# Nanobody design against ribosomal protein uS17

The target is small ribosomal subunit protein uS17 from the PVC group of bacteria.

Target sequence: MSQVPVEEKPTPERILRKERVGRVVSAKMDKTVVVLVERRVPHPRYKKIVTKRKRLYAHNEGNRAKEGDWVKVRETRPLSRLKRWEVVEILRKEEPRIEEVTP

Starting nanobody, numbered sequentially along its chain: QVQLQESGGGLVQPGGSLRLSCTASESIDNFFFIGWYRQISGKERELVARIFIEFGTTDYSDSVKGRFTITRDNTKNTVYLQMNSLKRGDTAVYYCNALLTRDYGARDIWGQGTQVTVSS

Modelled complex:
Amino acid sequence: MSQVPVEEKPTPERILRKERVGRVVSAKMDKTVVVLVERRVPHPRYKKIVTKRKRLYAHNEGNRAKEGDWVKVRETRPLSRLKRWEVVEILRKEEPRIEEVTP
Amino acid sequence: QVQLQESGGGLVQPGGSLRLSCTASESIDNFFFIGWYRQISGKERELVARIFIEFGTTDYSDSVKGRFTITRDNTKNTVYLQMNSLKRGDTAVYYCNALLTRDYGARDIWGQGTQVTVSS
């Protein structure tokens, strides 16, 4: 018996718009956040894992994302020279901080 | 390629219980989150529950809080959705969903879905 593939589409498109996950490190600009995206990679010369970081400028509609939040951003048409991303989801909000005293 | 395999769907009477399972083809420690969405006929897909792996916290939709519980078993790379006190409005296709964040990219991974029908 031949097999007939079943078309299932929970994923609508192949990677036409890139997405990233990162932490908001600045929300001081109106409708714009700076998102820090990290990648852990092996050092090309040593076996040690190193962290590489990028900063992305993303549109923050309604100023909903705040500093410390974890967000998903999606690539979009350029909104300015630096802003090519938009916040599509706040994945995790930073917990309110209780003032802590350290030694 | 990362794959998610759901199981445990079926037909149940109102007030009954079901447990869904989702097994990943690699360690679930590699995900930012894993959980379930559902699609009620005629509506858009909606979050049901997810667990944020690194943080150990969970997210539930208001419509299922107190009735559904998500848990994980790292030894089997599996997450479970225990669904109690099921209502007719819970009838939907339930999809396992995970967010993989390797190589700077964020990729949503989806299972094929499993039908849950609550009917007497």
């Amino acid at each position: 018996m031949s097999q007939v593939p079943v078309e299932e589409k929970p994923t609508p498109e192949r990677i036409l718009r890139k997405e990233r996950v990162g932490r908001v490190v600045s929300a001081k600009m109106d409708k714009t956040v700076v998102v820090l995206v990290e990648r852990r990679v092996p050092h090309p010369r040593y076996k040690k894992i190193v962290t590489k970081r990028k900063r992305l400028y993303a549109h923050n509609e309604g100023n909903r994302a705040k500093e410390g939040d974890w967000v998903k951003v999606r690539e979009t048409r350029p909104l300015s020279r630096l802003k090519r991303w938009e916040v599509v989801e706040i994945l995790r909000k930073e917990e309110p901080r209780i003032e802590e005293v350290t030694p | 390629q990362v794959q998610l395999q759901e199981s445990g769907g079926g037909l149940v009477q109102p007030g009954g219980s079901l447990r869904l399972s989702c097994t990943a083809s690699e360690s679930i420690d590699n995900f930012f989150f894993i959980g379930w969405y559902r699609q009620i006929s005629g509506k858009e897909r909606e979050l049901v529950a997810r667990i944020f792996i690194e943080f150990g916290t969970t997210d539930y939709s208001d419509s299922v809080k107190g009735r559904f519980t998500i848990t994980r078993d790292n030894t089997k790379n599996t997450v479970y959705l225990q669904m109690n006190s099921l209502k007719r409005g819970d009838t939907a296709v339930y999809y396992c969903n995970a967010l993989l964040t390797r190589d700077y990219g964020a990729r949503d991974i989806w299972g094929q879905g499993t039908q849950v029908t609550v009917s007497s």

Every structure here, and every gain, loss or tie, is computed rather than measured.

## CDR3 and the surface around target Arg20

The first mutant changes the binder's Thr57 to Asn, Leu99 to Ile and Tyr104 to Ser, and the predicted effect is that binding gets weaker. No reliable pose emerges. In the starting design, Tyr104 in CDR3 hydrogen-bonds to the backbone of target Arg20 and lies against Arg20, Val37, Glu38, Arg39 and Lys54. Serine could cover little of that surface, although the other swaps may contribute.

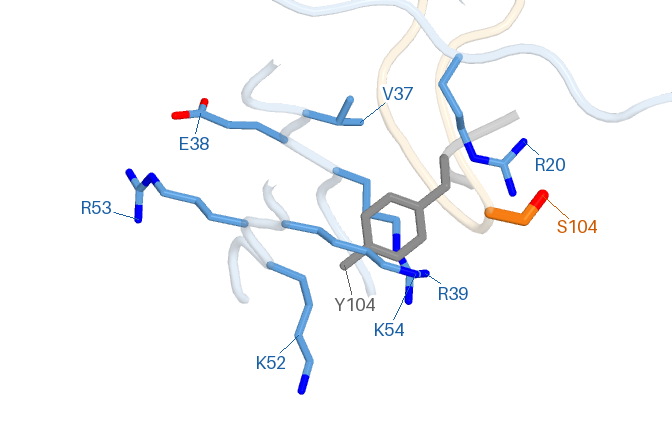
Tyr104 to Ser near target Arg20, Val37, Arg39 and Lys54, with the old side chain gray, the new one orange and target residues blue. In every panel, a dashed line is a polar contact in that particular model; the text counts only contacts that most of the models share.

The mutant with Leu99 to Phe and Tyr104 to Gln shows reduced predicted binding, again without a dependable pose. Glutamine lacks tyrosine's flat ring, and phenylalanine may crowd target Val21, where Leu99 rests. Either could be responsible.

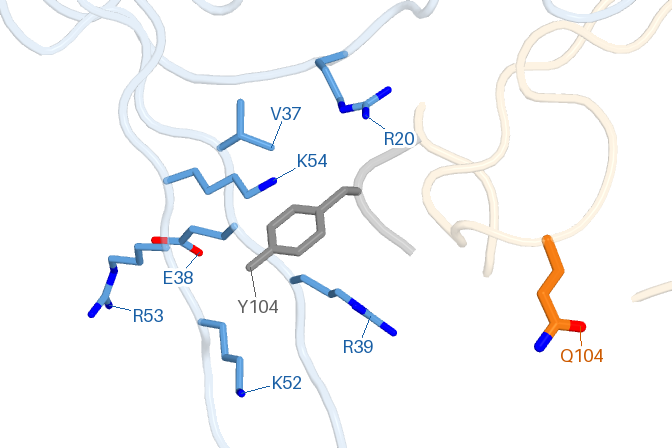
Tyr104 to Gln, overlaid on the earlier pose, near target Arg20, Val37 and Arg39.

Tyr104 to Trp, modelled alone, seemingly makes a stronger binder. Tryptophan keeps all of tyrosine's contacts and also reaches target Lys52 and Arg53. Its broader ring probably suits the long hydrocarbon stems of these basic side chains. This becomes the working design.

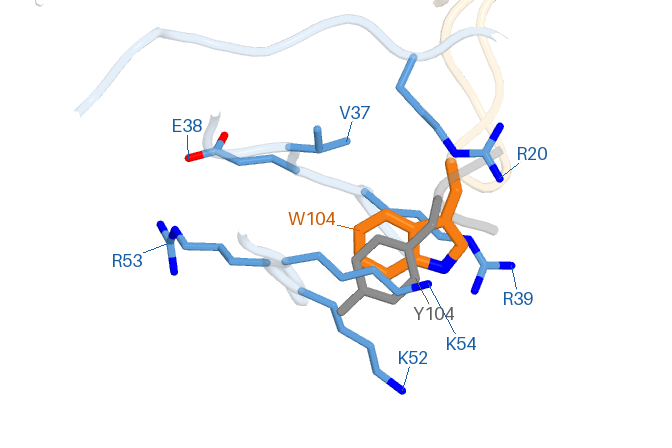
Tyr104 to Trp among target Arg20, Val37, Arg39, Lys52, Arg53 and Lys54.

With Phe52 to Gln, Phe55 to Trp and Trp104 to Glu together, the complex is predicted to weaken greatly. The model cannot settle on a placement. In CDR2, Phe52 had covered target Leu91 and Arg92, and Phe55 had covered Trp70 and Arg92. Glutamate matches the positive charge around position 104, but that seems insufficient when three aromatic contacts change at once.

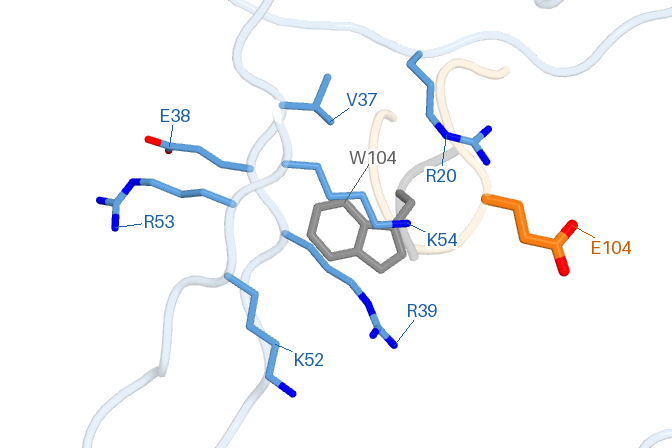
Trp104 to Glu, overlaid on the earlier pose, near target Arg20, Arg39 and Lys54.

## The loops around target Arg39 and Arg40

Changing the binder's Asp103 to Gly sends predicted binding up relative to the working design. The salt bridge to target Arg39 disappears, and glycine only grazes Glu38 and Arg39. Elsewhere, binder Arg50 regains a salt bridge to target Glu89, while Ala106 stops packing against Glu19. Glycine's flexibility may let the loop settle better beside Trp104. The swap is kept.

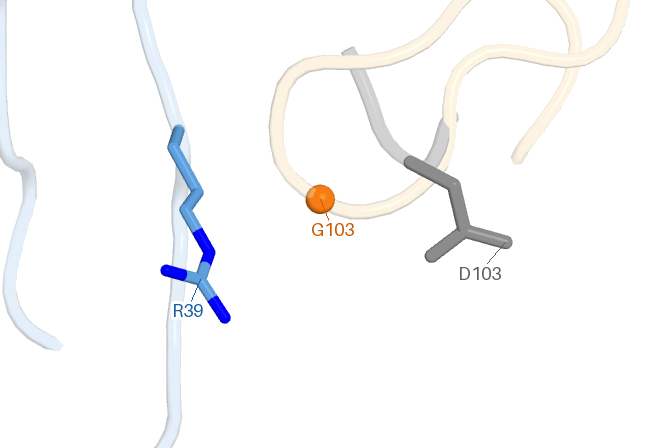
Asp103 to Gly beside target Arg39.

With Glu54 to Asn, Thr57 to Ile and Ala106 to Pro installed, the binder is expected to be far inferior. No trustworthy pose is found. Glu54 had paired with target Arg40, Thr57 had brushed Arg92, and Ala106 had made a backbone-to-backbone hydrogen bond with Glu19. Proline has no amide hydrogen to donate and restricts the backbone, making it a plausible but unproven cause.

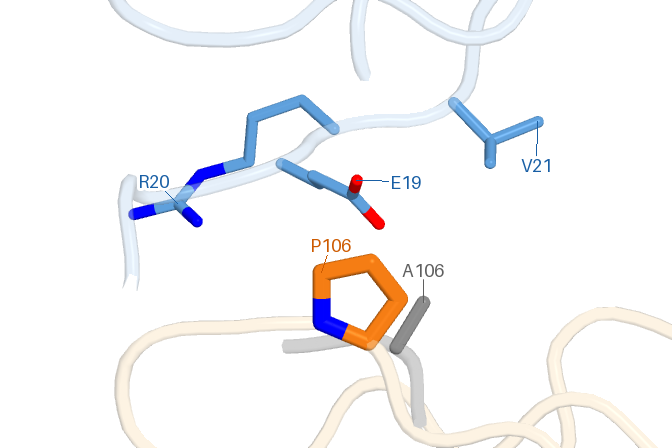
Ala106 to Pro beside target Glu19, Arg20 and Val21.

The expected effect of Gly103 to Arg is that binding gets weaker. The new arginine lies against target Arg39, bringing two positive charges together, and binder Leu99 loses contact with target Lys72. Repulsion may contribute, but glycine also outranks aspartate here, so charge is probably only part of the explanation.

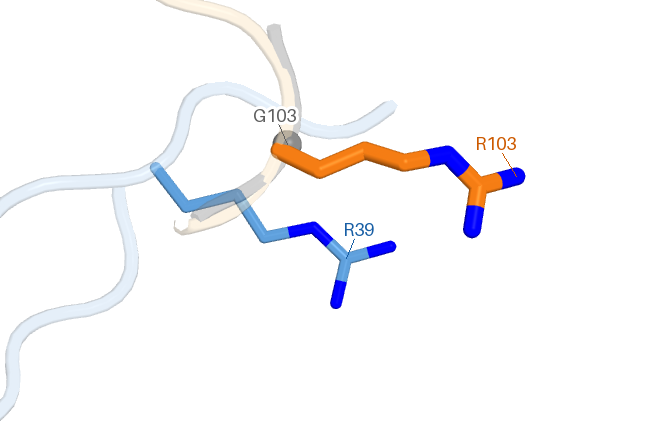
Gly103 to Arg beside target Arg39.

## CDR1 and the charged edges of the site

The mutant with Phe32 to Arg, Phe33 to Lys and Trp104 to Tyr shows sharply reduced predicted binding and has no credible pose. Phe32 in CDR1 had sat against target Val21, Trp70 and Leu91, with Phe33 just reaching Leu91. Because the starting design accommodates Tyr104, suspicion falls mainly on the two charges introduced at this hydrophobic patch.

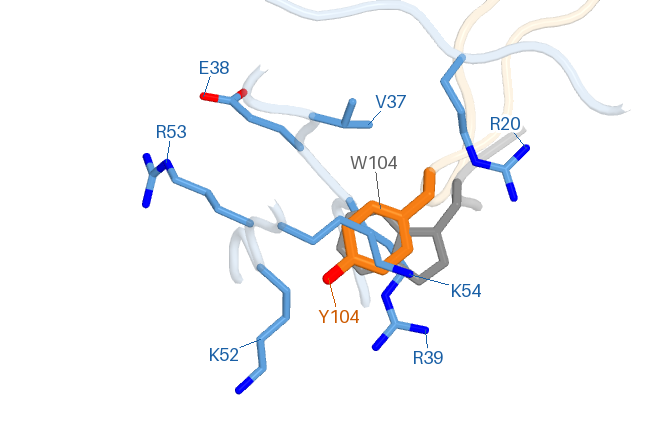
Trp104 to Tyr near target Arg20, Val37, Arg39 and Lys54.

Modelled with Glu54 to Arg and Gly105 to Asp, the nanobody is seemingly a stronger binder. Position 54 trades its salt bridge with target Arg40 for one with Glu38 and also leans on Trp70. Asp105 pairs with target Arg20, which glycine had hardly touched. These gains apparently outweigh the packing lost by binder Leu99 on Leu91 and by Thr101 and Ala106 on Val21. Both swaps join the working design, their separate contributions unknown.

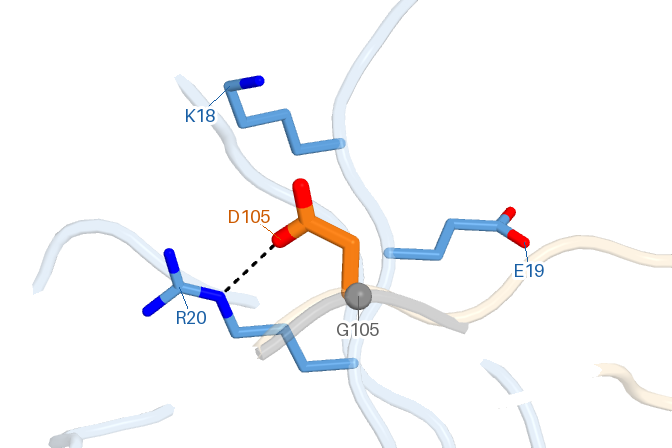
Gly105 to Asp beside target Lys18, Glu19 and Arg20.

After Asp29 to Ser, the complex is predicted to hold about as well as before. Neither residue at this CDR1 position makes a lasting contact with the target, which fits the neutral result. Asp29 stays.

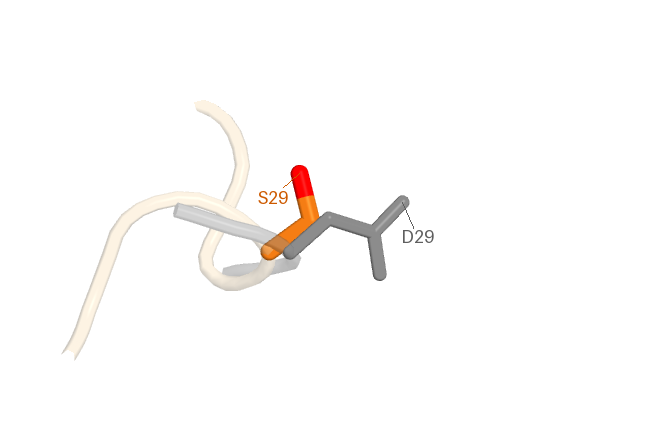
Asp29 to Ser, with no target residue close enough to draw.

Gly103 to Asp plus Trp104 to Phe sends predicted binding far below the working design. Asp103 restores the salt bridge to target Arg39, and Phe104 keeps most of tryptophan's contacts but loses Arg53. The pose shifts, with binder Thr101 now against Val21 and Ala106 against Glu19. The result agrees with the earlier preferences for glycine and the larger ring, though the contacts alone do not explain its size.

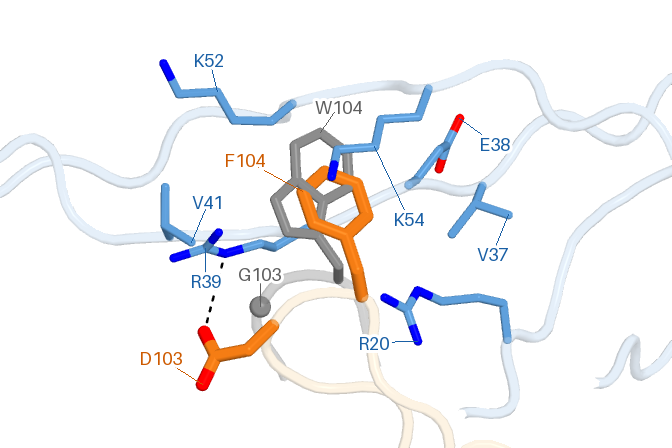
Trp104 to Phe and Gly103 to Asp near target Arg20, Val37, Arg39 and Lys54.

## The Val21 and Trp70 face and its surroundings

With Phe32 to Asn and Phe55 to Leu installed, the binder is expected to be inferior. Asn32 loses target Trp70 and only skims Val21 and Leu91. Leu55 still meets Trp70 but no longer reaches Arg92. Both replacements cover less surface, which probably accounts for the decline.

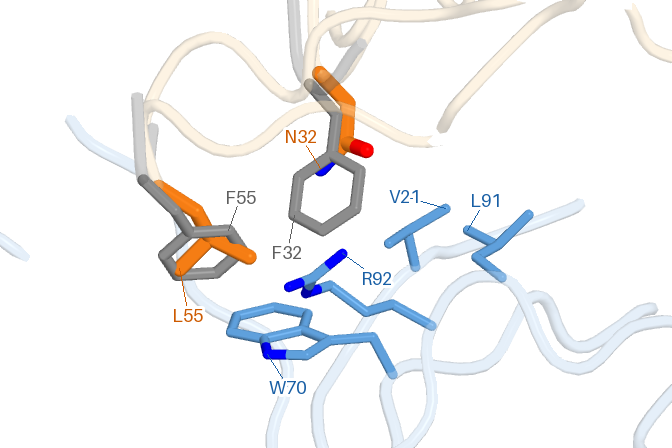
Phe32 to Asn and Phe55 to Leu near target Val21, Trp70, Leu91 and Arg92.

The computed effect of Asp108 to Gly is that binding weakens. This CDR3 aspartate sits near the similarly charged target Glu19 but forms a salt bridge with Lys72. Glycine engages neither, and binder Trp104 also loses its backbone hydrogen bond to Arg20. The bridge seems worth the nearby repulsion, perhaps because it steadies the loop.

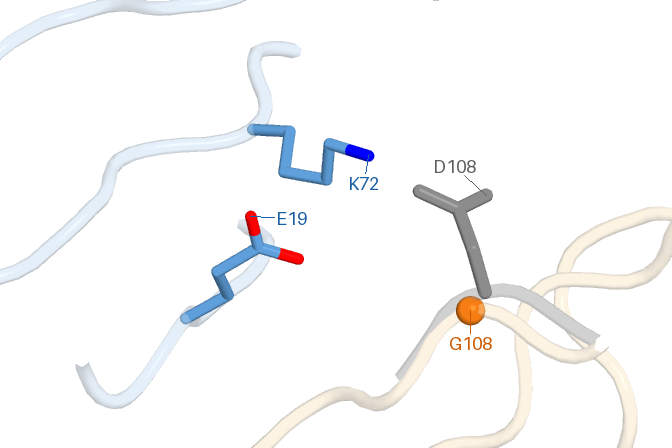
Asp108 to Gly near target Glu19 and Lys72.

The Phe32 to Asp mutant shows greatly reduced predicted binding, and its placement becomes uncertain. This lone swap puts a small charged group where a ring had covered target Val21, Trp70 and Leu91. Together with the arginine and asparagine mutants, it suggests that position 32 needs a hydrophobic side chain.

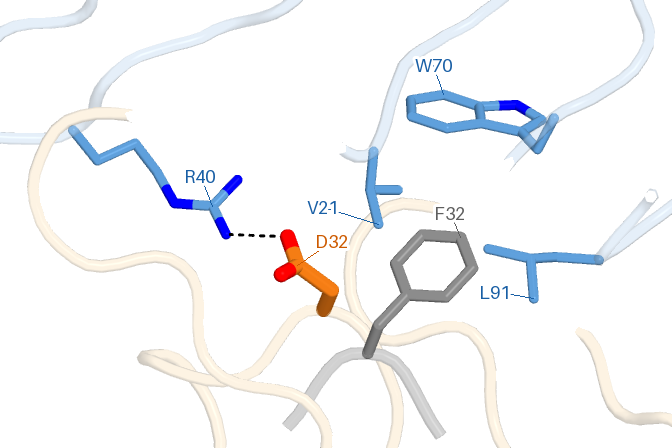
Phe32 to Asp near target Val21, Arg40, Trp70 and Leu91.

Arg102 to Lys, modelled in the complex, seemingly makes no real difference. The positive charge is preserved, and neither side chain consistently touches the target despite belonging to CDR3. The working design keeps Arg102.

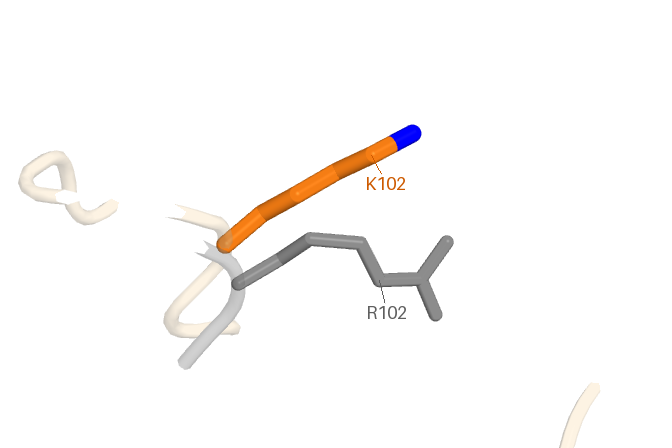
Arg102 to Lys, with no target residue within drawing range.

With Ile34 to Val, Thr57 to Asp and Thr101 to Leu, the complex is predicted to strengthen. Asp57 turns a glancing contact with target Arg92 into a salt bridge, and Leu101 rests on Val21, which threonine had scarcely reached. Position 34 makes no stable target contact before or after. The two new interactions are plausible causes, though neither is tested alone. All three swaps are kept.

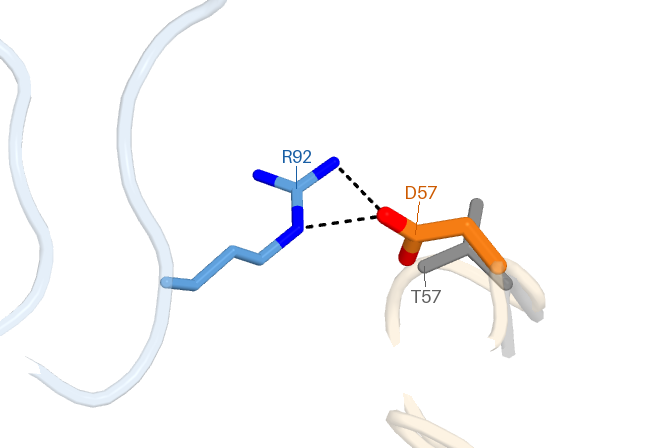
Thr57 to Asp beside target Arg92.

## What uS17 wants from a binder

That last mutant is the best overall, with a confidently modelled interface and far better predicted binding than the start. It carries Val34, Arg54, Asp57, Leu101, Gly103, Trp104 and Asp105.

Final sequence: QVQLQESGGGLVQPGGSLRLSCTASESIDNFFFVGWYRQISGKERELVARIFIRFGDTDYSDSVKGRFTITRDNTKNTVYLQMNSLKRGDTAVYYCNALLLRGWDARDIWGQGTQVTVSS

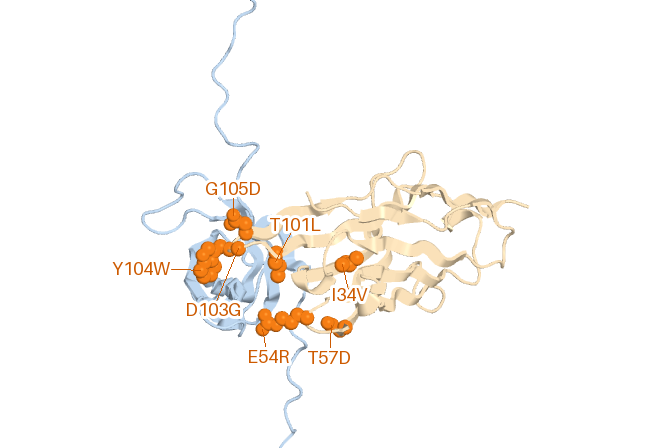
The final complex, with the target pale blue, the binder pale orange and side chains that differ from the start as orange spheres.

The predictions favor two aromatic anchors on the binder. Trp104 spreads across target Arg20, Val37 to Arg39 and Lys52 to Lys54, and does best beside Gly103. Phe32 covers target Val21, Trp70 and Leu91, supported on that face by binder Phe52, Phe55, Leu99 and Leu101.

Around these anchors, the favored design matches charges. Binder Arg50 pairs with target Glu89, Arg54 with Glu38, Asp57 with Arg92, Asp105 with Lys18 and Arg20, and Asp108 with Lys72. Of these, only Asp108 is tested on its own. Binder Ala106 adds a backbone hydrogen bond to target Glu19, while positions 29 and 102 tolerate the swaps tried.

The predictions argue against polar or charged residues at binder position 32, smaller side chains at 104, removing Asp108 and, less certainly, proline at 106. They also disfavor aspartate and arginine at 103, where even a salt bridge does less well than glycine.